# Ranking minibinder variants against ribonuclease P protein

A surface that mixes charged, polar and nonpolar groups poses a chemical problem: a binder must displace water while compensating for the hydrogen bonds that water supplies. Here that surface belongs to the ribonuclease P protein component of Bartonella quintana. All structures are computed, and each effect comes from comparing predictions rather than measurements.

Target sequence: MHFMKRKHPCRIRKRADFLAVRTGEKRRGPLFLLEVKSREQTAGIKSPLVARVGFTVTRKNGNAVKRNRIKRRLREAVRVGLTDDIEAGTDYVIVAHSDALHAPFTFLISELSRRIKPKTKHQKRQQGNMNGI

Starting 78-residue minibinder: QNREIAMAIVREAIKEPPEKYSESDDATLIYKRPGLTVYLYKAGDEYFLWAPQKKVHVPLSKETFREAMQMLEERAAQ

A model of the two together, with the target as the first chain:
């Protein structure tokens, strides 16, 4: 079912929304950890169709300048390469590693696309260790 | 020329066992040893080697990509 011709996600900004997504599914990549949660899983929310994407970088992954650069790169990757992969009604948080700062843009888009696409059967078996977040 | 650059980096990488071998079912191979991380990845029909510590990002032929992947996987299995 195609709900919209253009599915530009809104940005997650509120701490409570980040915390809610943190309890969701974890999908690991070499440049990031992707956290995914359907808003129906958050219970009682009427179904807003727009997807939402949040971006975090921990302080251990660089100073403020580097962290802002990583976030900017990730926002651009989502905008230009991932809008067709984003699932309606779903919240995503991209928790970037430091290697994301200088990763080639094509690699960044490719790896994010693979984790965002609905191929959850294989990724559910990769339930990972979340220590250090 | 990219073949020569890529294979030189792979030959350097396999001199010591990886610190941690990471296998990906997304056609991305990560090979790590102290001081050298090598990514082999596909984007669409294009193949690449990225080695951040060497400041190398090069497109590869499919043949070179497969050869590089095989050498790193064989070393990691030792």

Each round alters the incumbent, the best design so far, and is judged against it. Substitutions are always in the binder.

## Round 1: leucine in place of Ala43, methionine in place of His57

Would these substitutions strengthen the binder's grip?

Prediction: No, they weaken it greatly. Ala43 grazes target Thr106 and Ser110, and His57 rests against target Pro104. Leucine may crowd this spot, but the variant has no reliable pose to check.

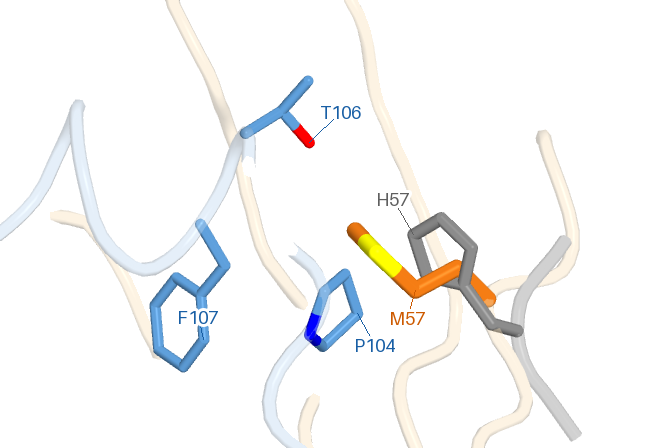
Methionine in place of His57, overlaid on the earlier pose near target Pro104, with the old side chain gray, the new orange and the target blue. Each close-up shows one of several predicted models, with close polar atoms joined by dashes; only those that persist from model to model count as bonds in the text.

## Round 2: leucine in place of Tyr39, tyrosine in place of Trp50

Would this variant bind more weakly than the incumbent, or more strongly?

Prediction: Much more weakly, most likely. Tyr39 hydrogen-bonds to target Asp99 and touches Phe107, while Trp50 covers target His102, Ala103, Pro104 and Phe107. Smaller side chains probably cover this patch poorly, though no dependable pose emerges.

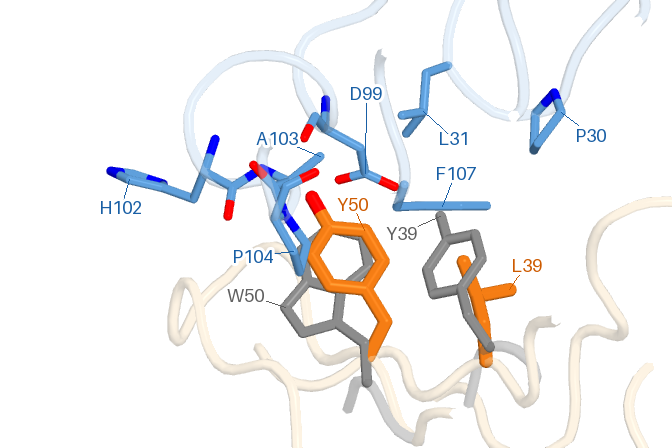
Leucine and tyrosine in place of Tyr39 and Trp50, overlaid on the earlier pose near target Asp99 and Phe107.

## Round 3: glutamate in place of Asp26, histidine in place of Tyr39

Would this pair help or hurt the interaction?

Prediction: Hurt. Loop residue Asp26 meets target Arg114 through packing and a backbone hydrogen bond, neither of which glutamate keeps. His39 still touches target Phe107 but loses the bond to Asp99, and the binder shifts.

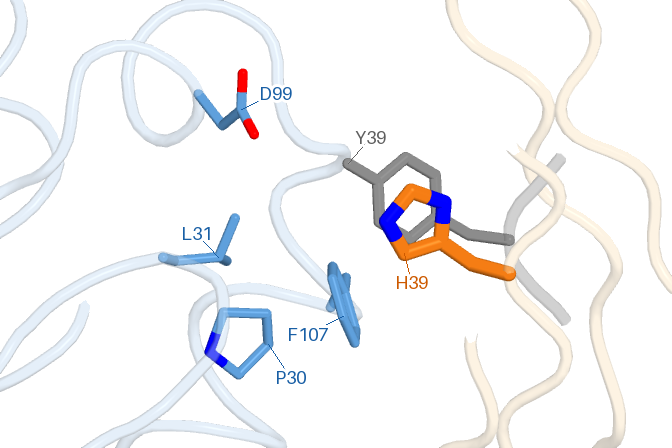
Histidine in place of Tyr39, near target Asp99 and Phe107.

## Round 4: glutamate in place of Ser24, lysine in place of Gln53

Would this variant be a stronger or a weaker candidate?

Prediction: Stronger, it seems, and both substitutions carry forward. Where Ser24 only brushes target Arg115, Glu24 forms salt bridges with Arg114 and Arg115. The binder shifts, its Asp25 gaining a bridge to target Arg114 while its Thr28 and Lys42 lose hydrogen bonds there. Position 53 makes no lasting contact either way, so charge pairing is the likelier cause, though it is not isolated.

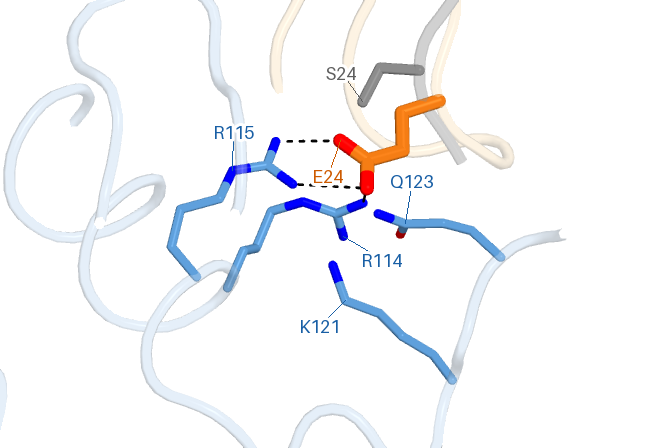
Glutamate in place of Ser24, near target Arg114 and Arg115.

## Round 5: leucine in place of Ala27, valine in place of Lys42

Would these substitutions tighten the binder's hold?

Prediction: No, they loosen it sharply. Leu27 lies against target Arg114, which alanine only skims, and Val42 gains a backbone hydrogen bond to target Ser110. However, the shifted pose brings binder Glu24 near target Glu111, where repulsion may outweigh those gains.

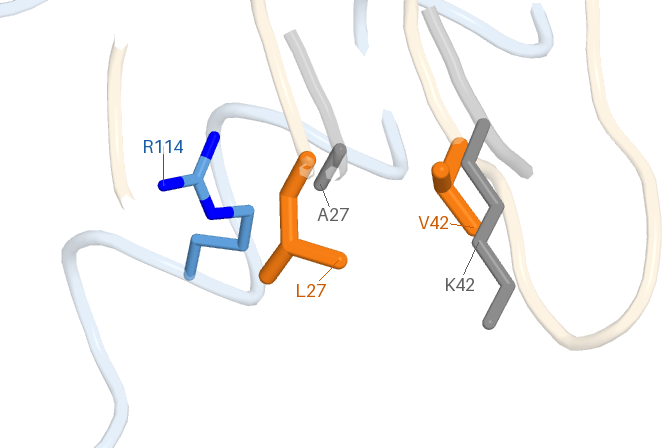
Leucine and valine in place of Ala27 and Lys42, with target Arg114.

## Round 6: serine in place of Glu24, threonine in place of His57

Would binding be weaker than the incumbent's, or stronger?

Prediction: Far weaker, most likely. Serine cannot form Glu24's salt bridges to the target arginines, and threonine lacks the ring that meets target Pro104. Without a credible pose, either loss remains a possible cause.

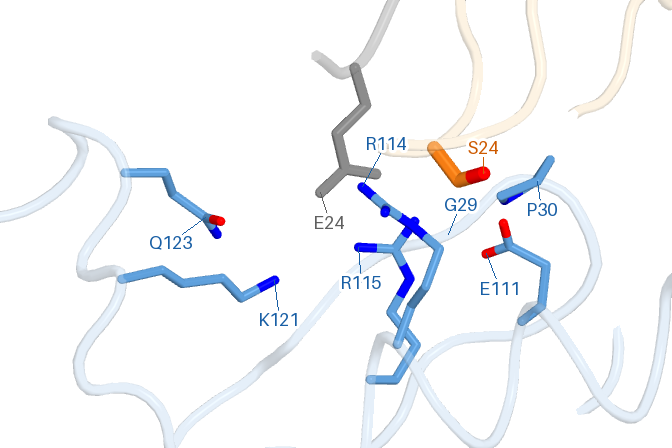
Serine in place of Glu24, overlaid on the earlier pose near target Arg114 and Arg115.

## Round 7: arginine in place of Lys32, isoleucine in place of Tyr41

Would these substitutions help or hurt?

Prediction: Hurt, badly. Lys32 pairs with target Asp99, while Tyr41 hydrogen-bonds to target Thr106 and lies against Phe107. Arginine preserves the charge, making the lost tyrosine the likelier cause, but the variant cannot be placed reliably.

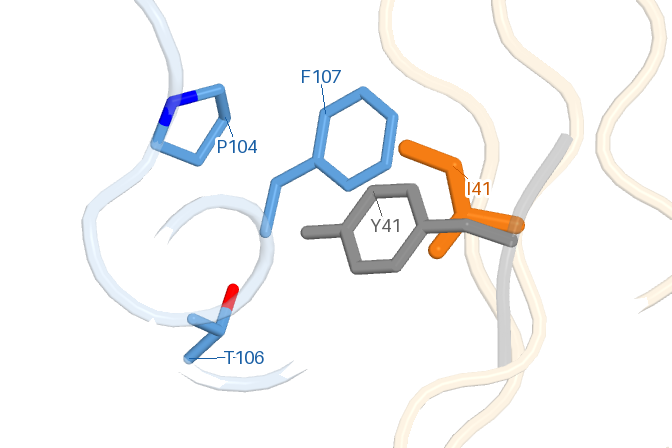
Isoleucine in place of Tyr41, overlaid on the earlier pose near target Thr106 and Phe107.

## Round 8: glutamine in place of Asp25, serine in place of Ala43

Would this pair make a stronger or a weaker candidate?

Prediction: Weaker, it seems. Position 25 trades a salt bridge with target Arg114 for a hydrogen bond to Gln123, and binder Glu24 nears the like-charged target Glu111. Ser43's new bond to the backbone of target Thr106 apparently cannot compensate.

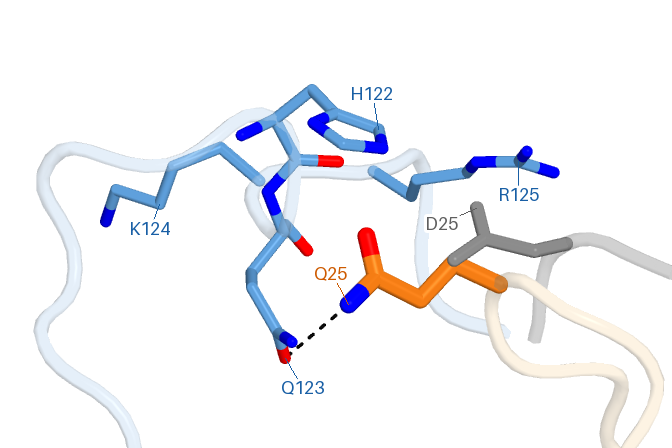
Glutamine in place of Asp25 near target Gln123, with the old binder overlaid on the new pose.

## Round 9: serine in place of both Thr28 and Lys55

Would these serines strengthen the grip?

Prediction: No, they weaken it. Thr28 lightly touches target Phe107, Glu111 and Arg114, whereas Ser28 hydrogen-bonds to that glutamate in a shifted pose. Position 55 has no stable contact in either design. The contacts leave this decline unexplained.

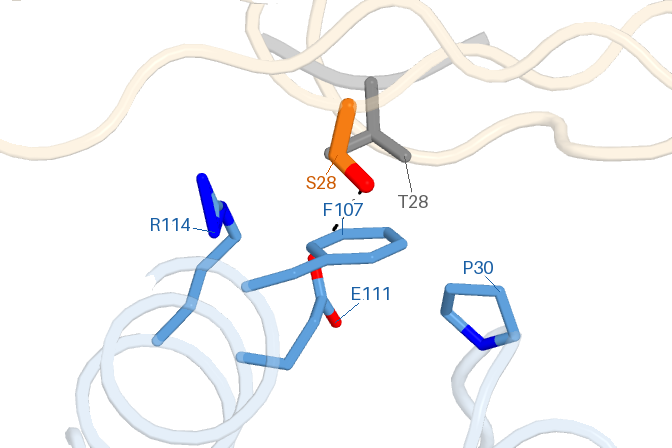
Serine in place of Thr28, near target Glu111 and Arg114.

## Round 10: aspartate in place of Ala27, threonine in place of Ile30

Would this variant bind more weakly or more strongly?

Prediction: More strongly, most likely, and it becomes the incumbent. Asp27 forms a salt bridge with target Arg114, which loses its bridge to binder Glu24 but gains a hydrogen bond from binder Thr28. Thr30 touches target Pro30 less than isoleucine does, while binder Tyr39 settles against that proline. Either substitution could contribute.

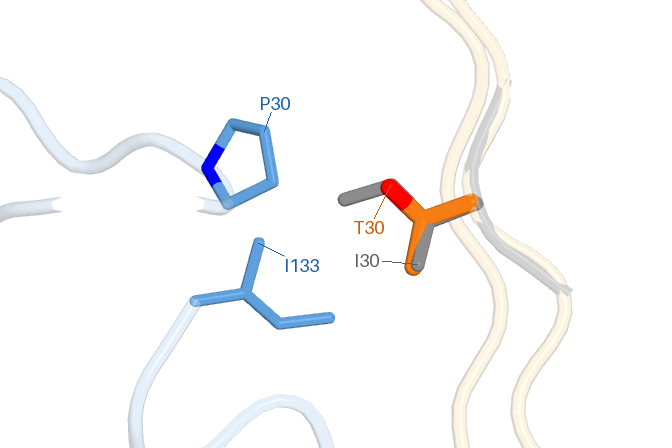
Threonine in place of Ile30 near target Pro30 and Ile133, with the old binder overlaid on the new pose.

## Round 11: asparagine in place of His57, arginine in place of Glu73

Would this pair help or hurt binding?

Prediction: Neither, really, so the incumbent stays. Asn57 preserves the contact with target Pro104. On the binder's second helix, Arg73 turns a salt bridge with target Arg125 into a meeting of like charges, suggesting that this bridge is dispensable or its loss offset.

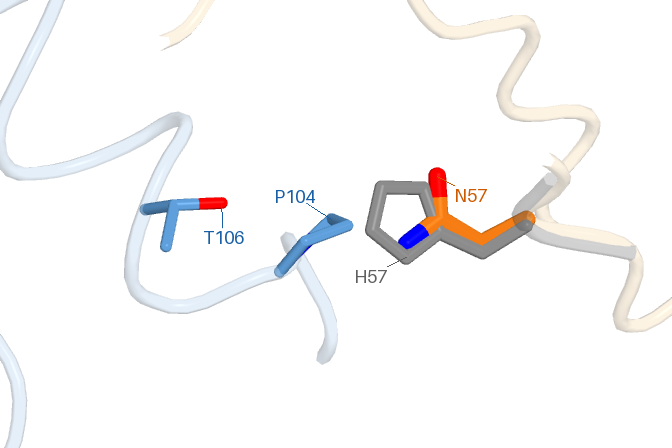
Asparagine in place of His57, near target Pro104 and Thr106.

## Round 12: isoleucine in place of Tyr21, glutamine in place of Glu23

Would this candidate be stronger or weaker?

Prediction: Weaker, it seems. In the binder's first strand, Tyr21 and Glu23 pair backbone to backbone with target Gln127 and Arg125, and Glu23 adds a salt bridge. Neither replacement holds contact, suggesting that side chains help sustain this strand pairing.

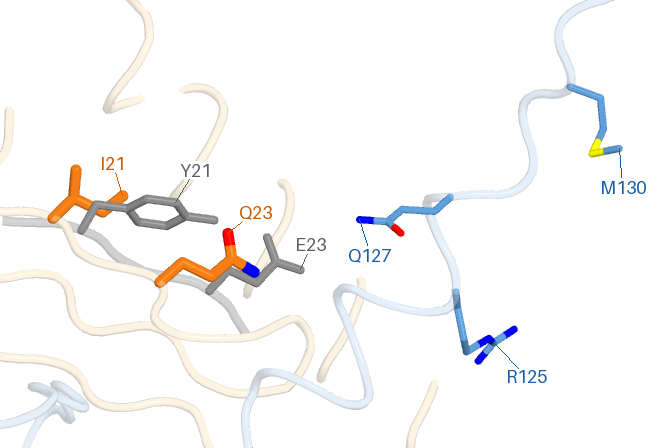
Isoleucine and glutamine in place of Tyr21 and Glu23, with target Arg125 and Gln127.

## Round 13: glutamate in place of Asp27, arginine in place of Tyr41

Would these substitutions improve the binder's hold?

Prediction: No, they weaken it severely. Glutamate lengthens the acid that pairs with target Arg114, and arginine puts a charge where tyrosine's ring meets target Thr106 and Phe107. Either may fit poorly, but no trustworthy pose shows how.

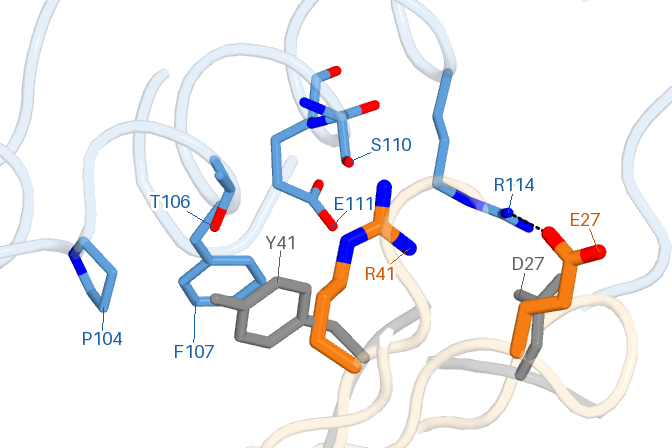
Glutamate and arginine in place of Asp27 and Tyr41, with target Thr106, Phe107 and Arg114.

## Round 14: serine in place of Asp25, asparagine in place of Tyr41

Would this variant bind less tightly than the incumbent, or more?

Prediction: Less tightly, most likely. Ser25 loses aspartate's contacts with target Arg114, His122 and Gln123, and binder Glu23 releases target Arg125. Asn41 still touches target Phe107 and hydrogen-bonds to Ser110 and Arg114 instead of Thr106, apparently without repaying the losses.

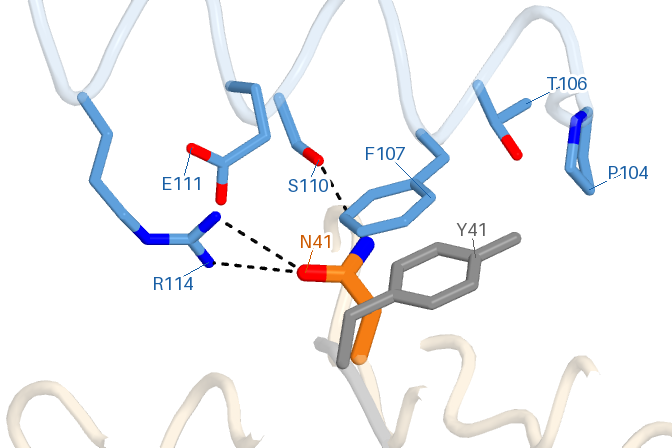
Asparagine in place of Tyr41, near target Phe107, Ser110 and Arg114.

## Round 15: serine in place of Asp25, tryptophan in place of Tyr39

Would these substitutions help or hurt the interaction?

Prediction: Hurt. Trp39 keeps tyrosine's packing partners but loses the hydrogen bond to target Asp99. Ser25 offers target Arg114 a hydrogen bond instead of a salt bridge. The binder shifts and loses strand pairing, which may outweigh new salt bridges elsewhere.

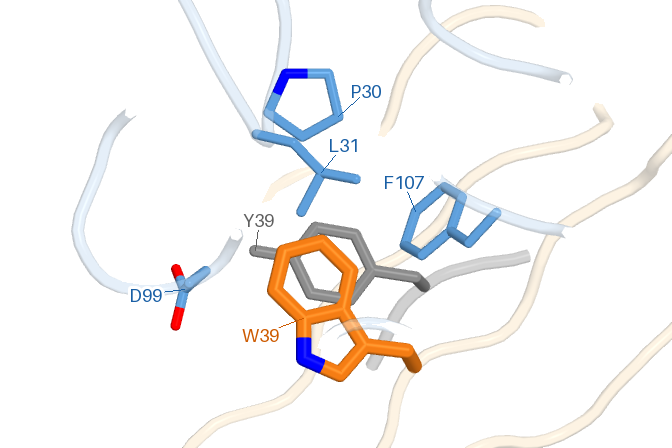
Tryptophan in place of Tyr39, near target Pro30, Asp99 and Phe107.

## Round 16: leucine in place of Glu19, valine in place of Lys42

Would this variant be a stronger or a weaker candidate?

Prediction: Much weaker, it seems. Leu19 loses only faint contacts with target Gly128 and Asn129, and Val42 keeps the backbone bond to target Ser110. The damage may be indirect, since the pose moves and binder Glu23 parts from target Arg125.

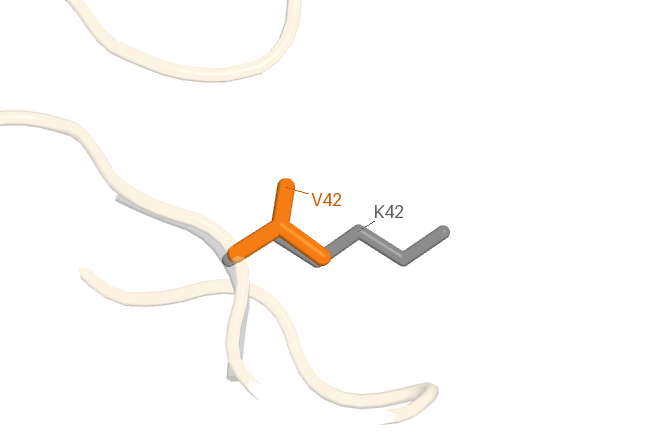
Valine in place of Lys42, with no target residue near enough to draw.

## Round 17: serine in place of Glu24, tyrosine in place of Trp50

Would this pair strengthen the grip?

Prediction: No, it weakens it greatly. Ser24 gives up the salt bridge to target Arg115. Tyr50 retains much of tryptophan's packing and bonds to the backbone of target His102, but the binder shifts and its first strand loses backbone pairing. Both substitutions may share the blame.

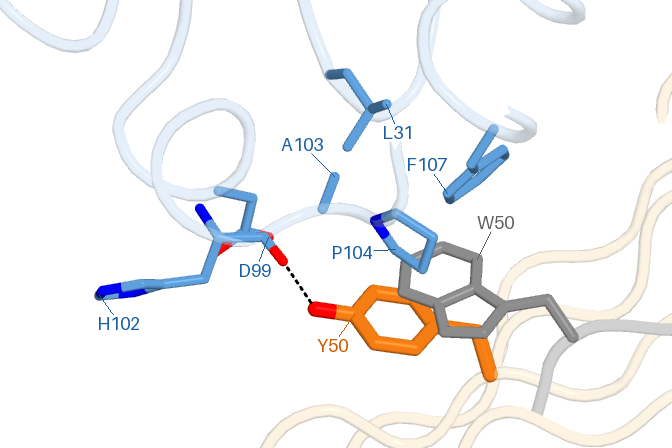
Tyrosine in place of Trp50, near target His102, Pro104 and Phe107.

## The overall best design

The round 10 design is predicted to bind far better than the start. It carries glutamate in place of Ser24, aspartate in place of Ala27, threonine in place of Ile30 and lysine in place of Gln53.

Final sequence: QNREIAMAIVREAIKEPPEKYSEEDDDTLTYKRPGLTVYLYKAGDEYFLWAPKKKVHVPLSKETFREAMQMLEERAAQ

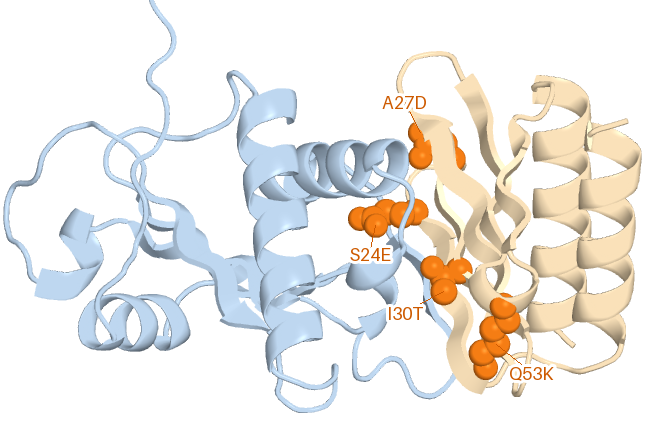
The final complex, with the target pale blue, the binder pale orange and side chains that differ from the start as orange spheres.

## What this target wants

Because substitutions come in pairs, preferences at single positions are inferences. The predictions favor acidic binder residues facing the target's arginines: Asp25 and Asp27 at Arg114, Glu24 at Arg115, and Glu23 and Asp26 at Arg125. They also favor backbone pairing of binder Tyr21, Glu23 and Asp25 along target Gln123 to Gln127.

Around target Phe107, the favored binder side chains are aromatic: Trp50 for broad coverage, and Tyr39 and Tyr41 for packing plus hydrogen bonds to target Asp99 and Thr106. Binder position 57 appears to accept histidine or asparagine against target Pro104.

The predictions argue against neutralizing the acids at binder positions 23 to 25, replacing those aromatics, or putting valine in place of Lys42. An extra local contact seems a poor trade for disturbed strand pairing.